The target is the protein component of bacterial ribonuclease P: MRFITSTREFQSIYQNYTKFSGNLFIYLIENNSSEEEFAVGIVTSKKVGKAVRRNKIKRRVKSFFRENRAQISAKGKMIIIAKPAAADADWQEIKKELHDFLEKIKTK

The starting design is a 75-residue minibinder: QDKKYTKEEIKEIFLKEMGDDEETRKEADSFLDKMLAEFGESVLSERYLGALLVMFASDSPKQEEIALDYLKSLQ

Co-folded model of the target and the binder:
Amino acid sequence: MRFITSTREFQSIYQNYTKFSGNLFIYLIENNSSEEEFAVGIVTSKKVGKAVRRNKIKRRVKSFFRENRAQISAKGKMIIIAKPAAADADWQEIKKELHDFLEKIKTK
Amino acid sequence: QDKKYTKEEIKEIFLKEMGDDEETRKEADSFLDKMLAEFGESVLSERYLGALLVMFASDSPKQEEIALDYLKSLQ
């Protein structure tokens, strides 16, 4: 797995994606991706609050994917957008939603 | 499959995702009016919804610019 940083990769997702919504995050999943890894870009909502809170969410999401990389069998590119609710969620709630999402995309 | 949306339909999607309060409603109205003025009604579609969501929600100027550049490339 890897994290997306390039303009081209973000725009490739915008061109053709499927949207899913959870309580804490929005997921934009690239359709028909040729990406051989699980690749994720993280966007935080401005309504989350100050930079310290936004950076905390970003770190927690990155930590989740790093901790679970061996269990991620999915391939392709996606954008994850942290909703304002993610700022007030505890770590276990964030992990549960992200885990449930990963299980959901395995069955597709 | 490229579903077209009305302004109000996109606004309701934004509010569902980002919270439904008076300030957010005003922000969504203003944002969508700007997008309509710049790109026309064709921008209000499923194909562009992801870029619109990122532009509306993100606090990252880089992420806003990436999404905006994508929309401009479709002119």

All structures and effects on binding here are computational predictions, and none has been measured experimentally.

What does Tyr48→Trp + Phe56→His + Asp59→Leu do to the binder, where Tyr48 grazes target Tyr17, Phe56 shares a backbone hydrogen bond with target Lys46, and Asp59 forms a salt bridge with target Arg54?

The modelled interaction gets much weaker, so the starting design remains the baseline. His56 keeps the hydrogen bond, Trp48 has no lasting contact, and Leu59 lies against target Arg54 without pairing with its charge. The lost salt bridge is a plausible cause, though not an isolated one.

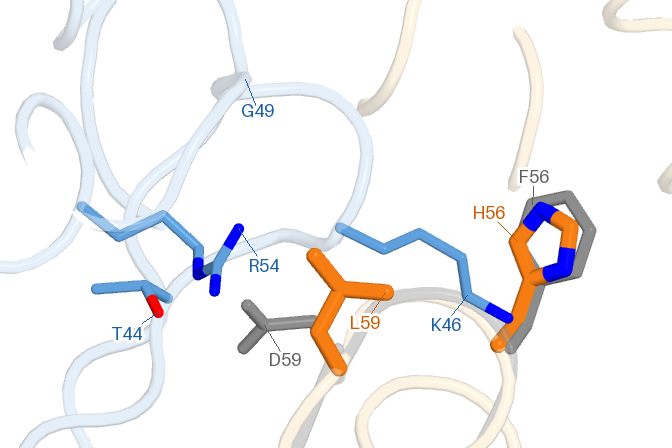
Asp59→Leu and Phe56→His, old side chains gray and new ones orange, with target Thr44, Lys46 and Arg54 in blue. The close-ups each come from a single predicted structure, whose polar contacts are dashed; the description keeps to bonds found in a majority of the models.

Does Asp29→Glu matter, at a helix 2 position with no lasting target contact?

The prediction is essentially unchanged, and Asp29 stays. Glutamate keeps the charge and likewise finds no partner.

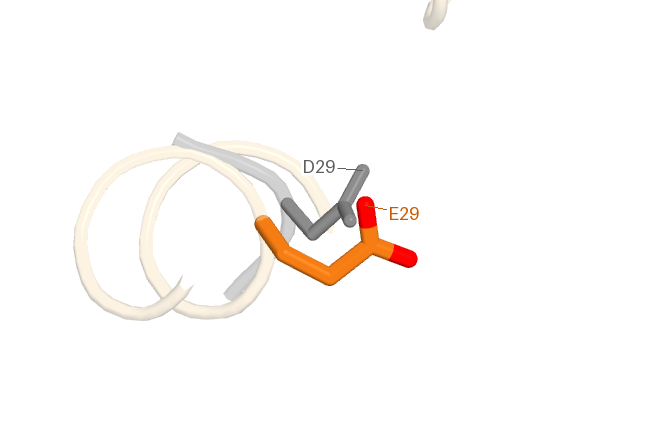
Asp29→Glu, with no target residue near enough to draw.

What about Glu65→Gln, which removes a helix 4 charge that does not engage the target?

This mutation is predicted to improve binding and joins the baseline. Gln65 makes no stable contact either, so the contacts do not explain the gain.

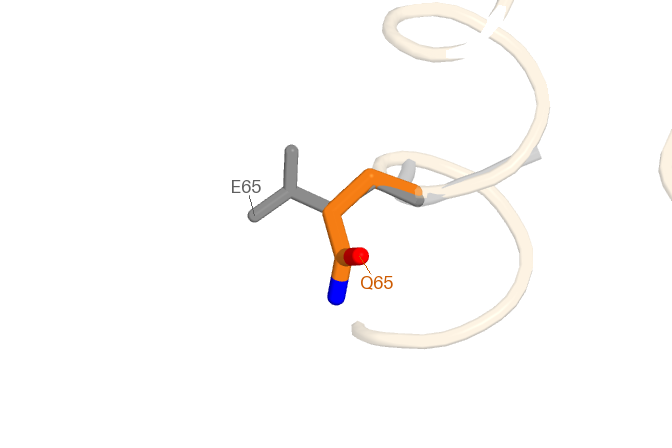
Glu65→Gln, with no target residue within drawing range.

What follows from Glu17→Leu in helix 1, where glutamate forms salt bridges with target Lys19 and Lys83, hydrogen-bonds to target Ser21 and rests on target Ile26?

The variant falls far behind in the prediction and is dropped. It can no longer be placed on the target with confidence, probably because leucine supplies neither the charge nor the hydrogen bond this polar site calls for.

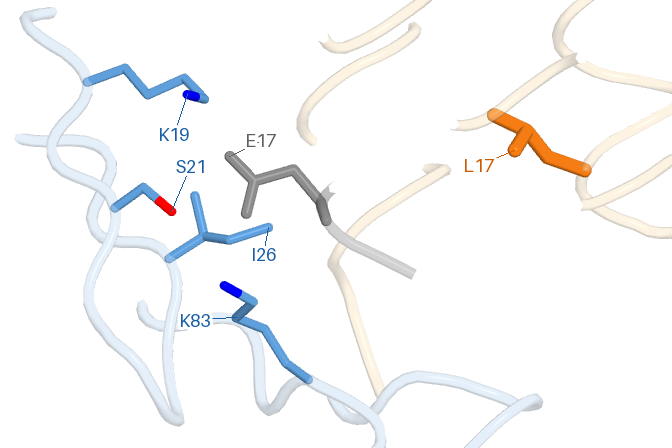
Glu17→Leu, overlaid on the earlier design's pose, with target Lys19, Ser21, Ile26 and Lys83.

How does Arg47→Trp fare, given that this helix 3 arginine only brushes target Tyr14 and Tyr17?

It underperforms badly in silico, and Arg47 stays. Trp47 is just as peripheral, but binder Leu49 loses its backbone hydrogen bond to target Tyr17, and binder Val54 loses contact with target Ile81. The bulky ring may disturb how the helix sits.

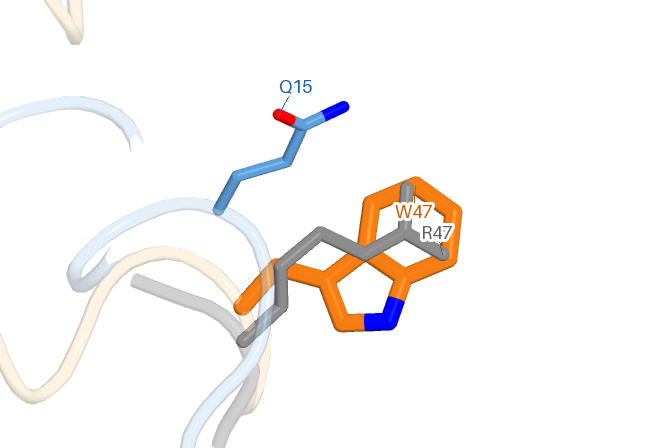
Arg47→Trp beside target Gln15.

What happens with Leu53→Ile + Tyr70→Phe, where Leu53 in helix 3 leans on target Lys19 and Tyr70 in helix 4 covers target Gln11, Tyr14 and Gln15?

The modelled interaction gets stronger, and both mutations enter the baseline. Each new residue keeps the same partners. A subtly better fit is possible, but this step cannot assign it to either position.

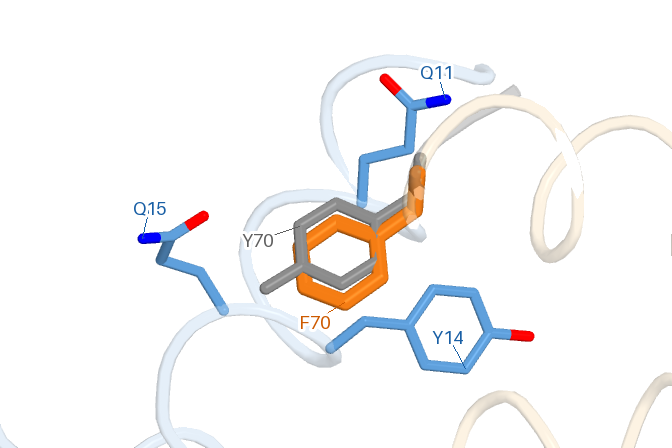
Tyr70→Phe with target Gln11, Tyr14 and Gln15.

Binder Val54 and Ala67 both touch target Tyr14, and Val54 also reaches target Ile81, so what does Val54→Thr + Ala67→Leu do?

The pair is expected to reduce affinity sharply and is discarded. Both positions keep their partners, and Thr54 adds target Val43, but binder Ala51 leaves target Tyr14 and binder Phe70 leaves target Gln11. A hydroxyl in a hydrophobic patch, crowding by leucine, or both could be responsible.

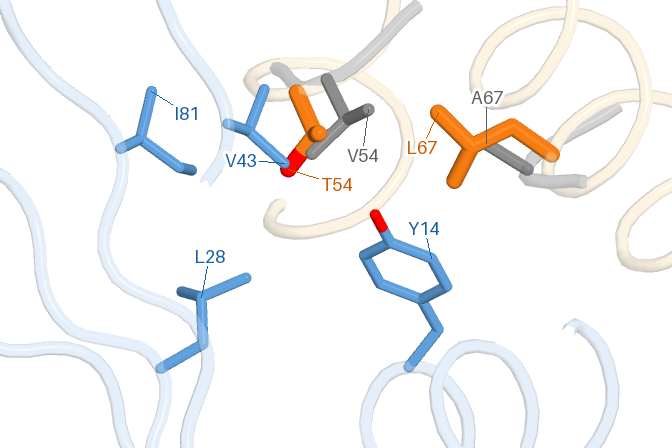
Val54→Thr and Ala67→Leu among target Tyr14, Leu28, Val43 and Ile81.

What is the effect of Ala57→Thr, where the backbone of helix 3 hydrogen-bonds to that of target Lys46?

It is predicted to impair binding severely, so Ala57 stays. The hydrogen bond survives and new contacts appear elsewhere, but binder Val54 parts from target Ile81. A branched side chain probably fits poorly where the two backbones come so close.

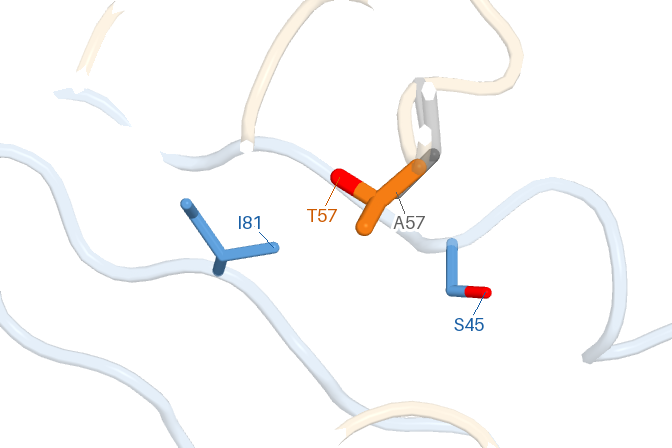
Ala57→Thr near target Ser45 and Ile81.

How about Arg47→Ser + Ile66→Val, shortening both the peripheral arginine and a helix 4 residue that sits against target Thr7, Phe10 and Gln11?

The variant draws level in the prediction, and neither mutation is kept. Ser47 stays marginal, while Val66 loses target Phe10 but retains its other partners. This suggests that the earlier trouble at position 47 comes from tryptophan's bulk more than from the missing charge.

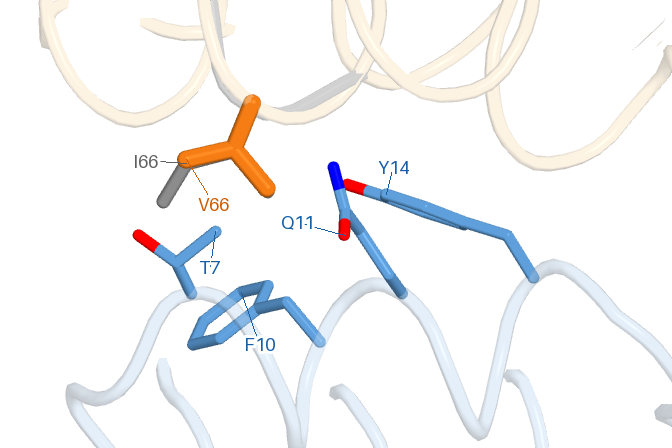
Ile66→Val with target Thr7, Phe10, Gln11 and Tyr14.

What comes of Met18→Gln, when this helix 1 methionine rests against target Pro84?

The modelled interaction weakens greatly, and Met18 is retained. Gln18 has no steady partner, and binder Thr24 loses its hydrogen bond to target Lys47. A polar amide is likely a poor substitute against proline's nonpolar ring.

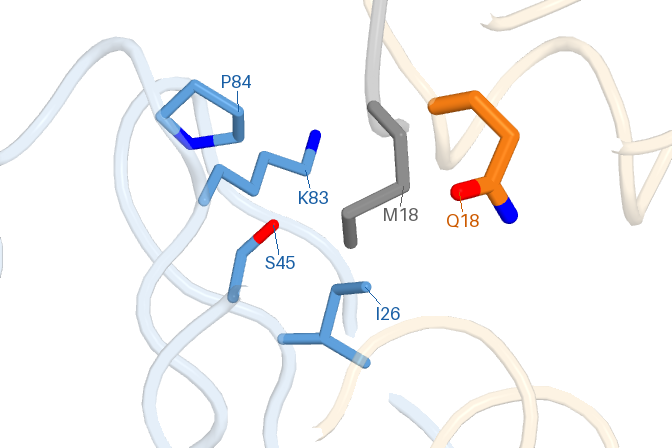
Met18→Gln with target Ile26, Ser45, Lys83 and Pro84.

Where does Lys11→Ala + Glu64→Val + Phe70→Tyr lead, when of the three only Phe70 steadily touches the target, at Gln11, Tyr14 and Gln15?

This step outperforms the baseline in silico, and all three mutations carry forward. The restored Tyr70 covers the same residues, while Ala11 and Val64 make no lasting contact. Binder Gln63 gains a hydrogen bond to the backbone of target Ile42, and binder Ile66 loses target Phe10. The new bond may help, but no single mutation can be credited.

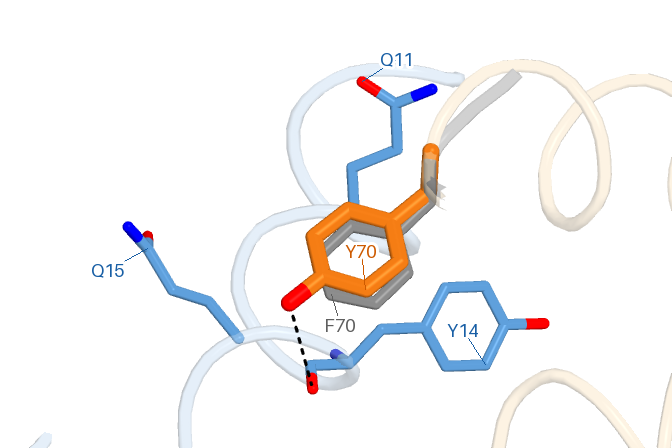
Phe70→Tyr against target Gln11, Tyr14 and Gln15.

Does Lys62→Asn change anything, at a helix 4 residue that just skims target Thr5?

Predicted binding is about the same, and Lys62 stays. Asn62 gives up that faint contact, which apparently contributes little.

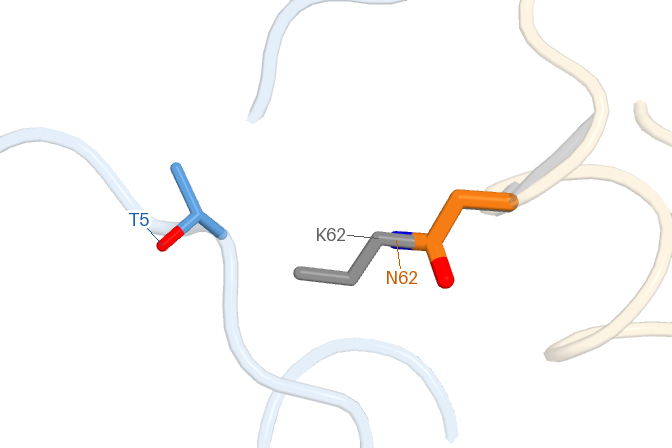
Lys62→Asn near target Thr5.

What about Gly50→Met + Ala57→Val + Ser58→Ala, where Gly50 has a backbone hydrogen bond to target Tyr17, Ala57 meets target Ser45 and Lys46, and Ser58 lightly touches target Val43, Thr44 and Lys46?

The trio comes out far behind in the prediction and is set aside. Met50 reaches target Tyr14, Tyr17, Lys19 and Leu28, but binder positions 46 and 50 both lose their backbone bonds to that Tyr17. Val57 loses target Ser45, and Ala58 remains marginal. Added bulk may push helix 3 out of place, consistent with Ala57→Thr.

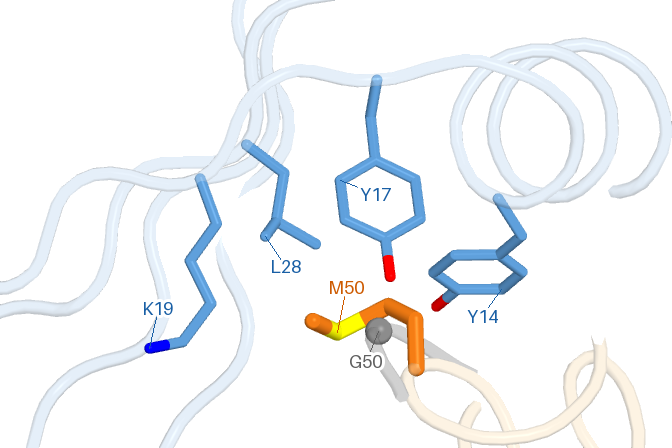
Gly50→Met among target Tyr14, Tyr17, Lys19 and Leu28.

How does Asp59→Glu + Tyr70→Leu turn out, with loop residue Asp59 now pairing with target Arg54 and Lys58, and Tyr70 spanning target Gln11, Tyr14 and Gln15?

A large drop in affinity is expected, so the baseline holds. Glu59 keeps the salt bridge to target Arg54 but not to Lys58, and Leu70 misses target Gln11. Aspartate's shorter reach and an aromatic ring's breadth may both matter, though their effects cannot be separated here.

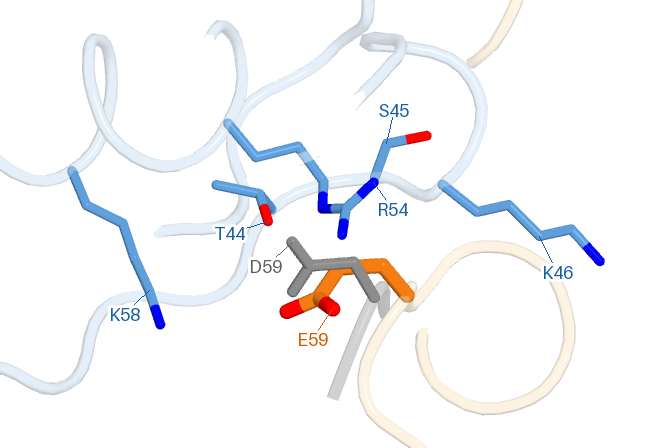
Asp59→Glu with target Thr44, Lys46, Arg54 and Lys58.

What does Leu49→Phe + Ile53→Tyr do in helix 3, where Leu49 grazes target Tyr17 and Lys19, and Ile53 lies against that lysine?

It is predicted to impair binding greatly, and neither mutation is kept. Phe49 engages target Tyr17 and Lys19, while Tyr53 turns to target Ile26 and Ile81. However, binder Glu17 loses its salt bridge to target Lys19, and binder Met18 leaves target Pro84. The rings seem to gain contacts at the expense of more valuable ones.

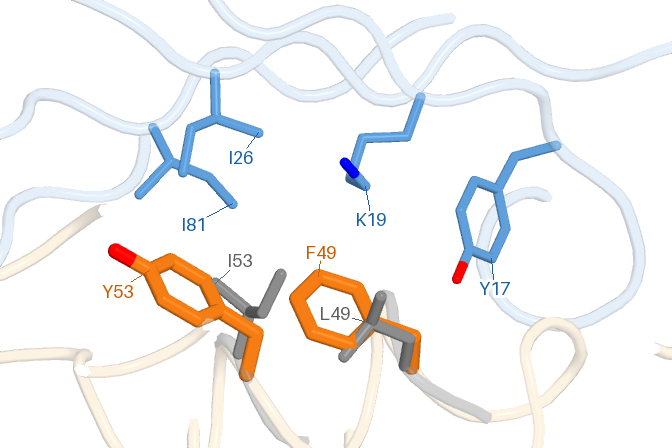
Ile53→Tyr and Leu49→Phe with target Tyr17, Lys19, Ile26 and Ile81.

What results from Glu27→Asp, which shortens the helix 2 acid paired with target Lys47?

The modelled interaction holds about steady, and Glu27 stays. Asp27 preserves the salt bridge, although binder Thr24 loses its hydrogen bond to the same lysine. Either length of acid appears to serve.

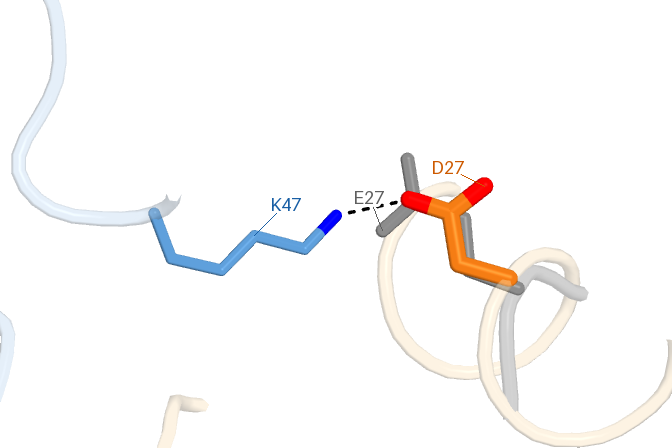
Glu27→Asp beside target Lys47.

And Lys62→Leu, which makes the residue skimming target Thr5 hydrophobic?

It performs much like the baseline in silico and is not adopted. Leu62, like asparagine, finds no lasting contact, suggesting that this position matters little.

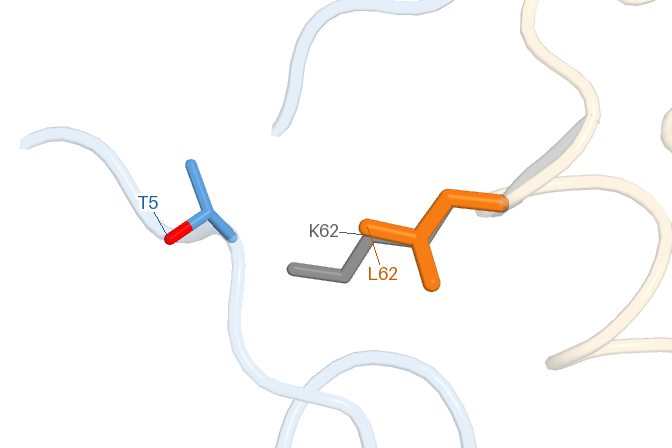
Lys62→Leu near target Thr5.

The best design overall carries Lys11→Ala + Leu53→Ile + Glu64→Val + Glu65→Gln and comes out far ahead of the start in the prediction, with a confidently modelled interface: QDKKYTKEEIAEIFLKEMGDDEETRKEADSFLDKMLAEFGESVLSERYLGALIVMFASDSPKQVQIALDYLKSLQ

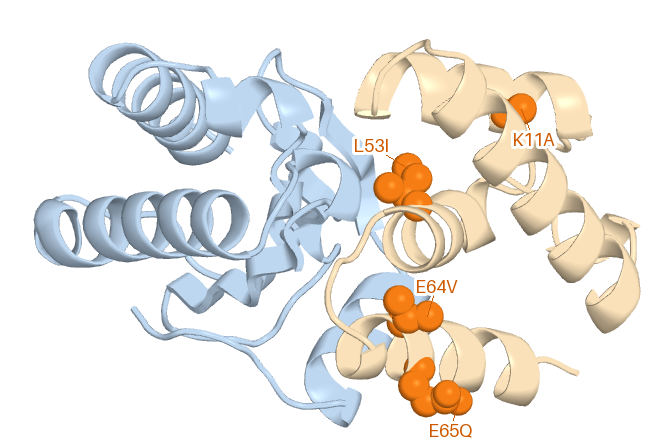
The final complex, with the target pale blue, the binder pale orange and side chains that differ from the start as orange spheres.

The predictions favor a binder that meets this target's basic residues with acids: Glu17 for target Lys19 and Lys83, Asp59 for target Arg54 and Lys58, and either acid at position 27 for target Lys47. They also favor modest hydrophobic side chains, with Met18 on target Pro84, isoleucine or leucine at 53 on target Lys19, and Val54 on target Tyr14, Val43 and Ile81. Binder Ala51, Ala67 and an aromatic ring at 70 complete the packing around target Tyr14, while small Gly50 and Ala57 appear to leave room for backbone hydrogen bonds.

The changes to avoid, by these predictions, are removing the acid at binder position 17 and probably 59, making the nonpolar contacts polar, and adding bulk along helix 3, even when that creates new contacts. Positions without direct contact are still worth varying, as Glu65→Gln suggests.